Q: What is the target, and where does the binder sit on it?

A: It is a transcriptional regulator from Candidatus Cloacimonadota, or possibly one domain of it. The site combines strands rich in threonine, valine and isoleucine with neighboring loops, and a 79-residue minibinder lays two helices across it. All structures and binding changes here are computed predictions, not experimental observations.

Q: The target sequence is: MPRIWRKRQERYRLEGQRCKSCGKPIFPKRLVCPYCGGRELEDELMPDTGKIITYTTVYVGPKFMLLETPYIIAVVELENGVRITTQLVDVAPEEVAIGKKVNIVFRKLQEEGKTGVIAYGYKAQLV

The starting binder is: HSELEEELREIFRKFFKEHKKALEEEGEGEEEVAEFLEEAGENFIAIIMEFFGDEDDREEVEEAARKTFREVVEEILNS

Computed backbone of the complex, before any changes:
């Protein structure tokens, strides 16, 4: 594996913004603040910890997923108030509850072609 | 896909009602709530579709999920 690929994985963070007009944090990055319409947005790293606000268990998938179902989708509120929707991983359904602490992790979603371009997405796991 | 739509509708109703309630308790206005529910739904559907990569019915499943999401969010926002 290329050393650059390992470095990028170790440095993956939720890269968002803060609106200079209203001061609210924004994720994902946008051209216009969704709260006030301001256009002066500066880059800001999001916290990588938060709590479960709501979650649900999903059984929707192709047949081959029956051995890996159910999976859990949650809204996570980061420590700065930003909310994201993502999958909870490495967790049994009975371990999940509203208010439990989570941290953001980056997982390989799928390899794009034979060239090895890696698509990473964020997921969450219980602390 | 009628069984799929029914299952998705129940899942979406529960999830987005709880999310709307949480947003309102934090003091978010109606327009912000609607935007957050739409974004959450796009992410929810994207996660589901990660599992349908090269399945023959992928496009039909995504279309059903988006239709069902739109119906449920409209229901919730107008209730």
């Amino acid at each position: 594996m290329p050393r650059i690929w390992r470095k990028r994985q170790e440095r993956y963070r939720l890269e968002g913004q803060r609106c200079k007009s209203c001061g609210k944090p924004i994720f994902p990055k946008r051209l216009v603040c969704p709260y006030c319409g301001g256009r002066e947005l500066e880059d800001e790293l999001m916290p990588d910890t938060g709590k479960i606000i709501t979650y649900t268990t999903v059984y929707v998938g192709p047949k081959f997923m029956l051995l890996e179902t159910p999976y859990i989708i949650a809204v996570v509120e980061l420590e700065n108030g930003v909310r994201i929707t993502t999958q909870l991983v490495d967790v049994a359904p009975e371990e999940v509850a509203i208010g439990k602490k989570v941290n953001i992790v980056f997982r390989k979603l799928q390899e794009e072609g034979k060239t090895g371009v890696i698509a990473y997405g964020y997921k969450a796991q219980l602390v | 896909h009628s069984e799929l739509e029914e299952e998705l509708r129940e899942i979406f109703r529960k999830f987005f009602k709880e999310h709307k309630k949480a947003l309102e308790e934090e003091g978010e206005g109606e327009e912000e709530v609607a935007e957050f529910l739409e974004e959450a739904g796009e992410n929810f559907i994207a996660i589901i579709m990660e599992f349908f990569g090269d399945e023959d019915d992928r496009e039909e499943v995504e279309e059903a999920a988006r239709k069902t999401f739109r119906e449920v969010v409209e229901e919730i926002l107008n209730s």

Call the best design so far the template, with every mutation made in the binder. Does the p.Glu7Met variant still hold onto the target as well as before?

A: No, it is predicted to hold on less well. In helix 1, Glu7 rests against target Val60, which methionine only grazes. Binder Leu4 and Leu8 lose Val60 too, and binder Phe15 loses target Thr54. Despite adding a hydrophobic side chain beside a valine, the mutation seems to unsettle the start of the helix, and it is dropped.

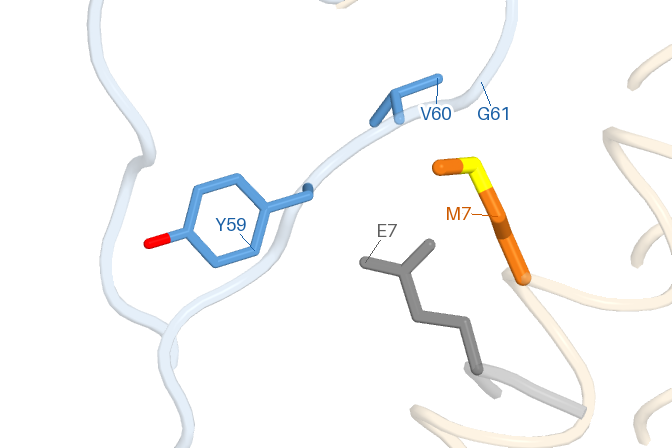
p.Glu7Met is shown near target Tyr59, Val60 and Gly61, with the old side chain gray, the new one orange and target residues blue. Each close-up shows one of several predicted models, with close polar atoms joined by dashes; some don't hold up in repeat predictions, and the text doesn't count them.

Q: If the template acquires p.Glu18Arg, p.Phe36Leu and p.Glu55Arg, which direction does binding move?

A: Sharply downward, by prediction. In the template, Glu18 in helix 1 hydrogen-bonds to target Thr54, Phe36 in helix 2 meets target Tyr35, and loop residue Glu55 lies against target Pro62. The variant cannot be placed reliably on the target. Two charge reversals and a lost aromatic ring arrive together, so none can be singled out.

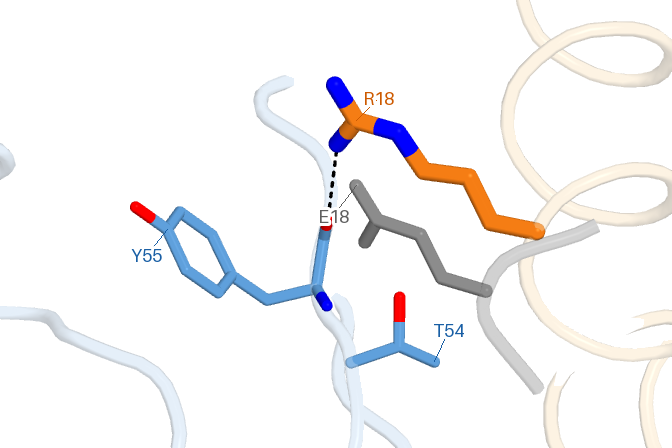
p.Glu18Arg appears beside target Thr54 and Tyr55.

Q: Before I put p.Glu7Leu, p.Phe15Leu and p.Ala40Gly on the order sheet, does the combination hurt binding?

A: Yes, predicted binding suffers badly, and no dependable binding geometry emerges. Binder Glu7 normally touches target Val60, while Ala40 in helix 2 skims target Thr85. Phe15 in helix 1 reaches much further, across target Thr54, Tyr55, Thr56, Ile73, Ala74 and Val75. Leucine may be too small to cover that patch, though its effect is not isolated.

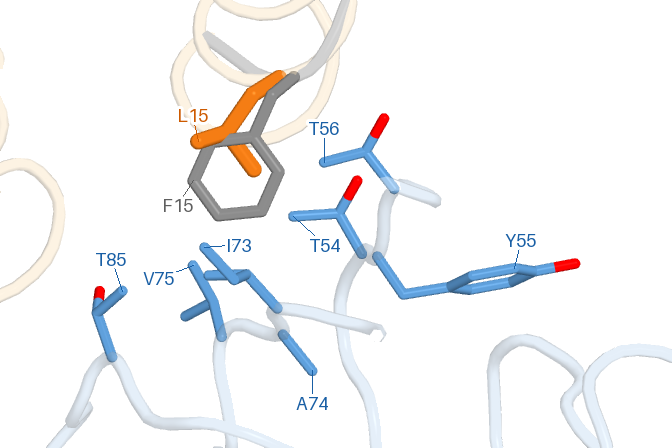
p.Phe15Leu is laid onto the earlier design's pose, near target Tyr55, Thr56, Ile73 and Val75.

Q: Is binding better after p.Ile11Leu, p.Ala22Leu and p.Phe44Tyr, or not?

A: Not. It is predicted to be far worse, with the binder's placement uncertain. In the template's helix 1, Ile11 covers target Thr56 and Val58, and Ala22 just reaches target Ile53. Phe44 in helix 2 sits on target Thr56, Val58 and Ile73. Altered branching and an added hydroxyl could disturb that shared patch, but the mutations cannot be separated here.

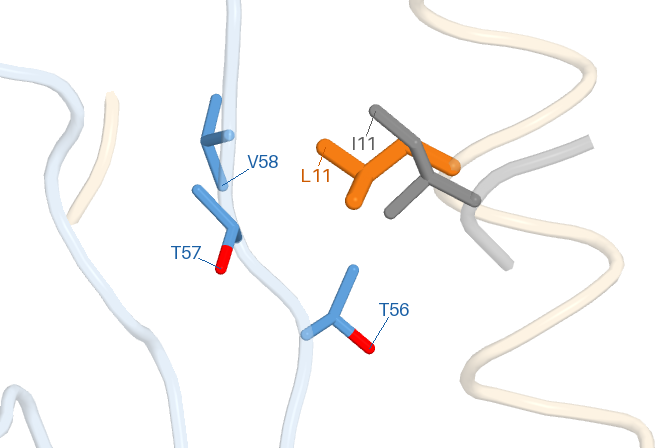
p.Ile11Leu is drawn with target Thr56, Thr57 and Val58.

Q: How does the p.Phe52Leu variant compare with the template in affinity?

A: Its predicted affinity falls short. In helix 2, the Phe52 ring lies along the target loop at Val60, Gly61 and Pro62. Leucine meets target Phe64 instead, and the binder shifts. Its Leu4 and Leu8 leave target Val60, its Ile11 trades target Val58 for Gly61 and Pro62, and its Glu7 reaches target Lys63. The ring probably helps keep the helices in position.

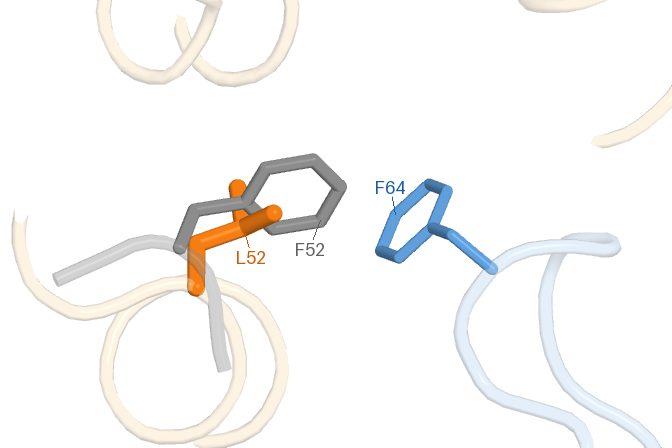
p.Phe52Leu is shown with target Phe64, the old binder laid onto the new pose.

Q: With p.Lys14Leu, p.Phe15Lys and p.Ala40Leu, does the binder hold on as well as before?

A: No, its modelled hold is far weaker, with no trustworthy bound arrangement. Lys14 in helix 1 has no steady partner to lose. However, lysine at binder position 15 would bring charge onto the patch around target Ile73 and Val75, and leucine at binder position 40 might crowd target Thr85. Either could contribute.

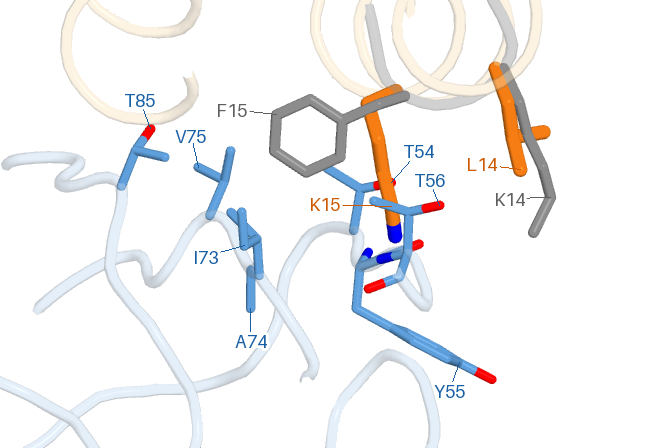
p.Phe15Lys and p.Lys14Leu are laid onto the earlier design's pose, near target Tyr55, Thr56, Ile73 and Val75.

Q: Suppose the template acquires p.Ala22Leu alone. Which way does binding move?

A: Upward, the predictions say. Where alanine scarcely reaches target Ile53, leucine settles against both Ile53 and Thr54, plausibly filling spare room over the strand. Binder Glu39 exchanges its salt bridge with target Arg30 for contact with target Pro28, binder Ile47 gains target Tyr71, and binder Leu23 loosens from target Arg83. This points suspicion at p.Ile11Leu or p.Phe44Tyr in the earlier combination. The p.Ala22Leu variant becomes the template.

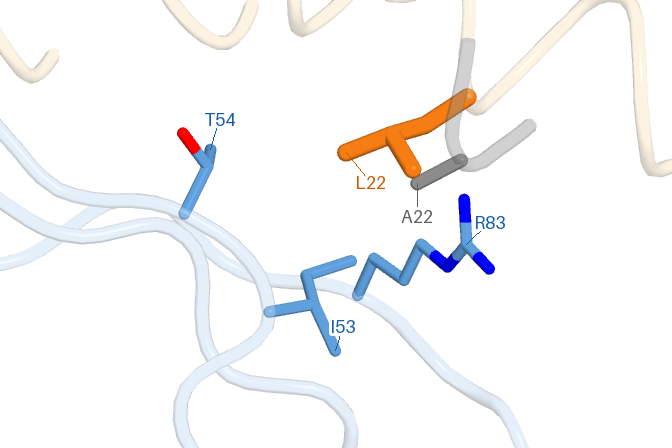
p.Ala22Leu appears with target Ile53, Thr54 and Arg83.

Q: Before I order p.Glu7Phe, p.Leu8Glu and p.Phe36Trp together, do they hurt binding?

A: Yes, computed binding suffers greatly, and the complex is too uncertain to read. In the template, Leu8 in helix 1 leans on target Val60, which binder Glu7 brushes, while binder Phe36 meets target Pro34 and Tyr35. A carboxylate is a poor partner for valine, and the bulkier side chains may not fit, but the cause stays unresolved.

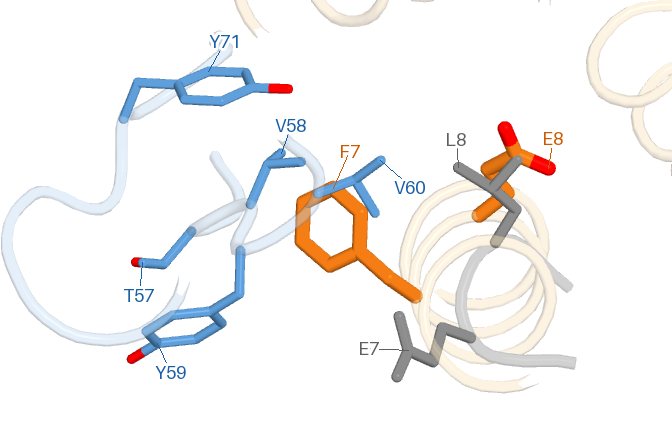
p.Glu7Phe and p.Leu8Glu are laid onto the earlier design's pose, near target Val58, Tyr59, Val60 and Tyr71.

Q: Is binding better after p.Glu26Ala, p.Glu50Lys and p.Glu55Asn?

A: No, it is expected to be far worse, and the binder has no reliable position. Binder Glu26 in helix 1 and Glu50 in helix 2 normally form salt bridges with target Arg83 and Lys123, respectively, and binder Glu55 touches target Pro62. Removing these acids and aiming lysine at lysine plausibly spoils the charge match, although each mutation's share is unknown.

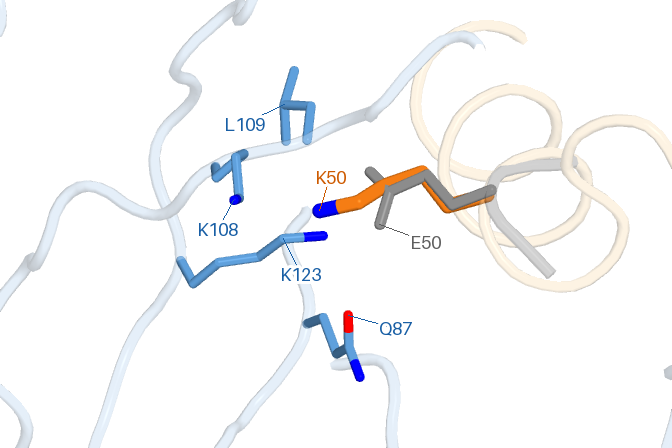
p.Glu50Lys is laid onto the earlier design's pose, beside target Gln87, Lys108, Leu109 and Lys123.

Q: I would like to know how a variant with p.Leu4Glu, p.Leu22Ala and p.Glu28Asp compares with the template.

A: It falls far short in predicted affinity, with no convincing fit. It gives up the leucine against target Ile53 and Thr54, puts charge where binder Leu4 grazes target Val60, and shortens binder Glu28, a loop residue resting on target Tyr35. Undoing p.Ala22Leu probably costs something, but may not explain the whole drop.

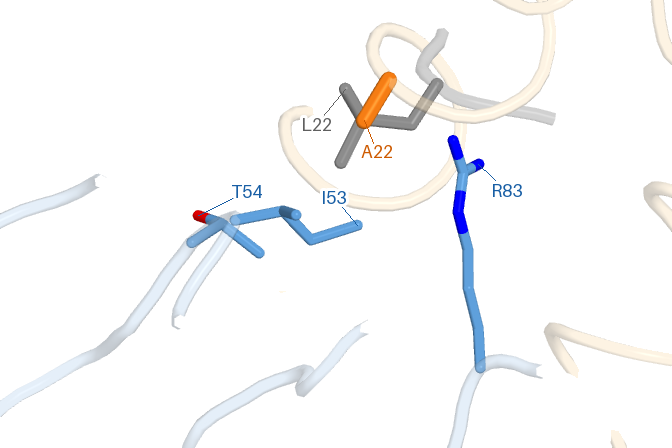
p.Leu22Ala is drawn with target Ile53, Thr54 and Arg83.

Q: Does the p.Leu8Pro variant still hold onto the target as well?

A: No, it is predicted to hold on far less well, and its new contacts cannot be assigned. Binder Leu8 supplies a hydrophobic contact with target Val60. Proline has less reach and lacks the backbone amide hydrogen that a helix relies on, so it may both remove that contact and distort helix 1.

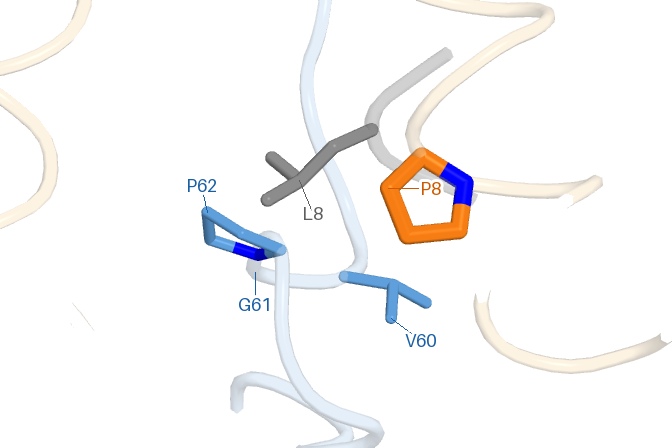
p.Leu8Pro is shown near target Val60, Gly61 and Pro62.

Q: If the template takes on p.Glu18Gln, where does binding go?

A: Downward, according to the prediction. Binder Glu18 lies against target Thr54, whereas glutamine only skims Thr54 and Tyr55. Binder Leu22 also loses target Ile53, and binder Glu39 returns from target Pro28 to its salt bridge with Arg30. Since the size hardly changes, the carboxylate itself may help seat this stretch of helix.

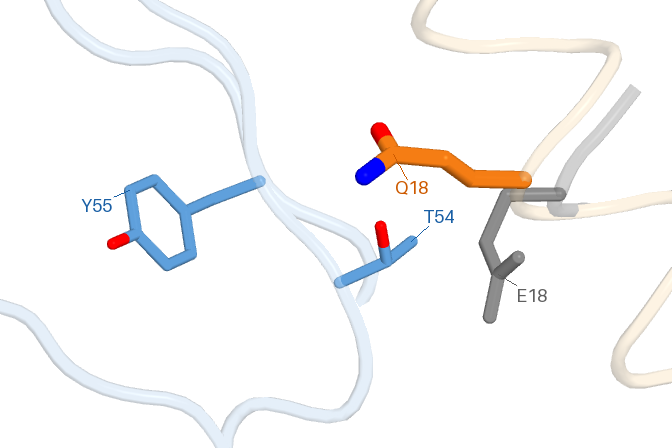
p.Glu18Gln appears beside target Thr54 and Tyr55.

Q: Before p.Phe44Gln goes on the order sheet, does it hurt binding?

A: Yes, modelled binding suffers severely, leaving no credible bound structure. Binder Phe44 covers target Thr56, Val58 and Ile73, whose branched side chains offer a largely nonpolar surface. Glutamine is smaller and polar, so it probably cannot replace that packing. With no other mutation present, this marks Phe44 as a likely anchor.

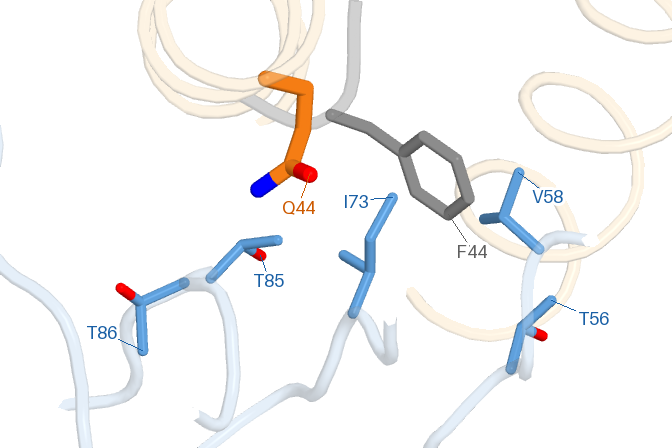
p.Phe44Gln is drawn among target Thr56, Val58, Ile73, Thr85 and Thr86.

Q: Is binding better after p.Glu50Asp, or not?

A: It is predicted to be worse. Binder Glu50 forms a salt bridge with target Lys123, while aspartate makes only glancing contact with target Leu109, Gln110 and Lys123. Binder Ile47 also loses target Tyr71, though binder Glu39 regains target Arg30. Aspartate keeps the charge but is one methylene shorter, so reach appears to matter.

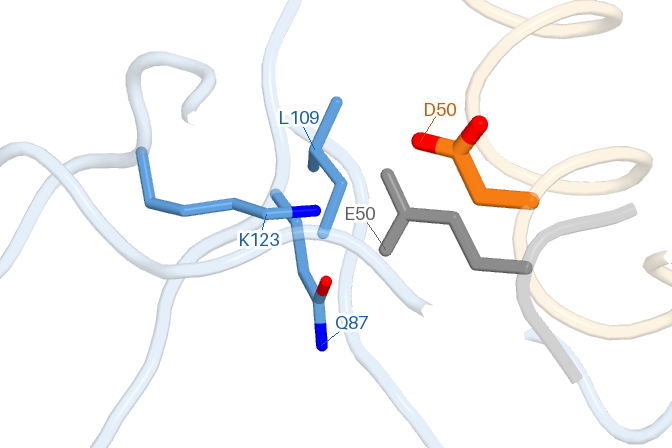
p.Glu50Asp is shown with target Gln87, Leu109 and Lys123.

Q: How does the combination of p.Leu8Glu, p.Leu23Val and p.Glu50Lys compare with the template?

A: Its computed affinity falls far short, and its placement is unresolved. Binder Leu23, in helix 1, has only a faint contact with target Arg83 to lose. The other mutations put an acid by target Val60 and a positive charge by target Lys123. Both occur in earlier unfavorable combinations, which makes them suspects without isolating either.

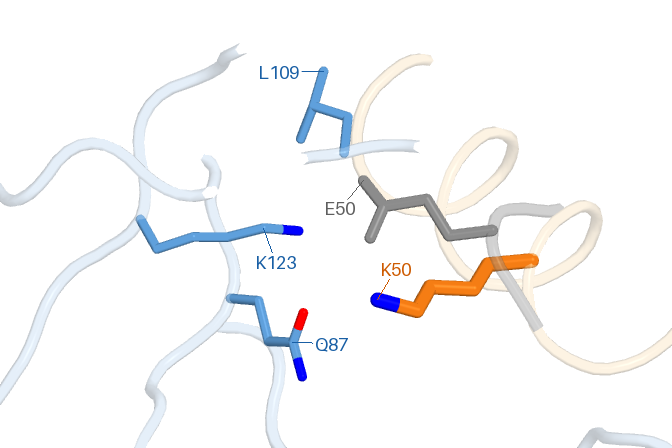
p.Glu50Lys is laid onto the earlier design's pose, near target Gln87, Leu109 and Lys123.

Q: With p.His19Val, p.Glu28Asp and p.Gly53Glu, does the binder still hold on as well?

A: Yes, and far better, by prediction. In helix 1, His19 rests on target Val75, whereas valine lightly touches target Thr54 and Val75. Binder residue 28 leaves target Tyr35 and, as aspartate, forms a salt bridge with target Arg83. Binder loop residue 53, without a steady partner as glycine, just reaches target Glu111 as glutamate.

Elsewhere, binder Phe36 moves from target Tyr35 to Val75, and binder Glu7 and Leu23 settle onto target Val60 and Arg83, respectively. The salt bridge and repacking could explain the gain, but no mutation earns sole credit, and p.Glu28Asp also occurs in an unfavorable combination. All three enter the template.

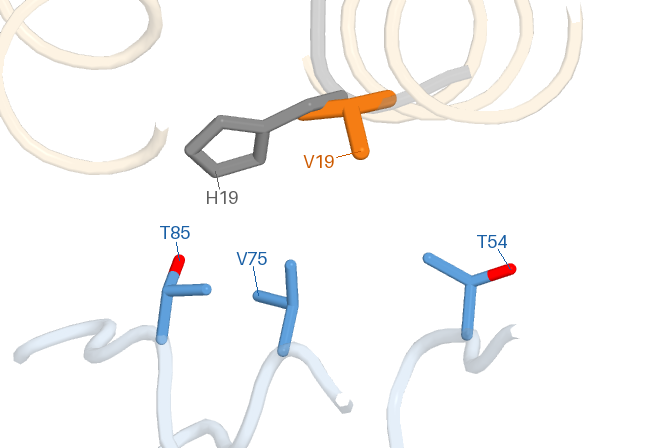
p.His19Val appears with target Thr54, Val75 and Thr85.

Q: If this template acquires p.Ile47Leu, which direction does binding move?

A: It is expected to move downward. In helix 2, Ile47 nestles among target Tyr71, Ile73, Thr86 and Gln87. Leucine keeps those, adding a backbone hydrogen bond to target Tyr71 and contact with target Lys123. Binder Phe15 gains target Thr54, while binder Ile48 loses target Tyr71. These contacts do not readily explain the decline. Isoleucine stays.

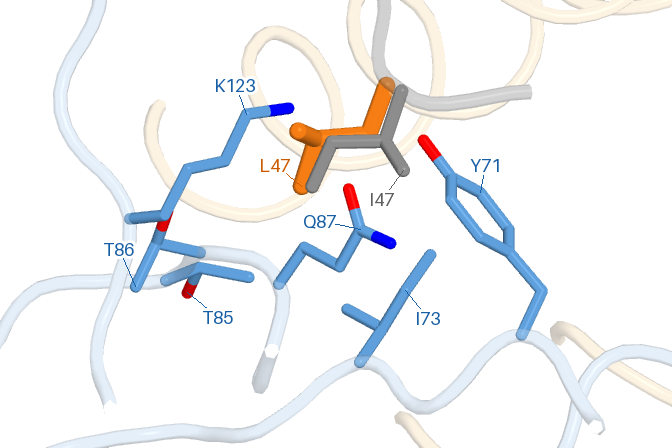
p.Ile47Leu is drawn among target Tyr71, Ile73, Thr86, Gln87 and Lys123.

Q: Before I order p.Ala40Gly alone, does it hurt binding?

A: No, it is predicted to be essentially neutral. Binder Ala40 now sits against target Thr85, which glycine hardly touches, so the methyl group seems to add little. That suggests p.Phe15Leu or p.Glu7Leu matters more in the earlier combination, although the template differs. The mutation is not carried forward.

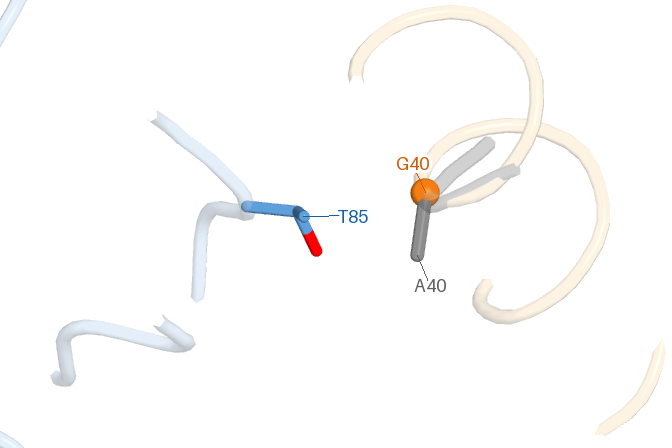
p.Ala40Gly is shown beside target Thr85.

Q: Which design is best overall?

A: The one carrying p.His19Val, p.Ala22Leu, p.Glu28Asp and p.Gly53Glu. Its predicted binding is far better than the starting binder's, and its interface is modelled with confidence.

Its sequence is: HSELEEELREIFRKFFKEVKKLLEEEGDGEEEVAEFLEEAGENFIAIIMEFFEDEDDREEVEEAARKTFREVVEEILNS

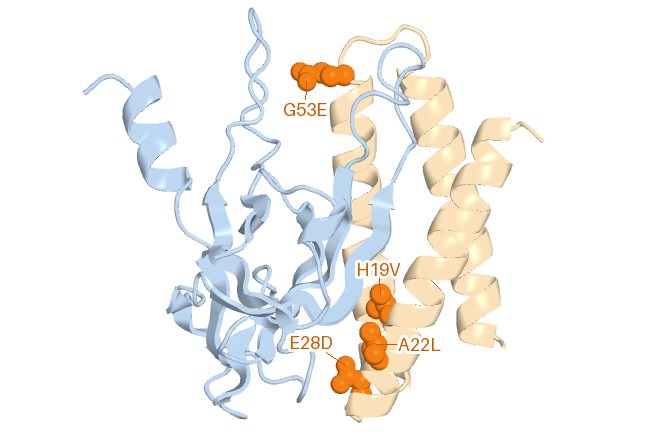
The whole final complex shows the target in pale blue and the binder in pale orange, with side chains that differ from the start as orange spheres.

Q: What does this target want from a binder?

A: The predictions favor a hydrophobic center with acids around it. Single mutations support binder Phe44 over target Thr56, Val58 and Ile73, binder Ile47 beside target Tyr71, binder Phe52 along the target's Val60 to Pro62 loop, and binder Leu22 by target Thr54. Phe15 and Leu8 in helix 1 also look worth keeping, though the evidence comes from combinations or proline.

Among the binder's acids, the predictions favor glutamate at 7 by target Val60, at 18 to hydrogen-bond with target Thr54, and at 50 to reach target Lys123. Binder Glu26 and Asp28 both pair with target Arg83, with Asp28 supported only alongside binder Val19 and Glu53. The predictions argue against shrinking the central aromatics, putting polar groups on the nonpolar patches, introducing proline into helix 1, and shortening or reversing the acid that faces target Lys123.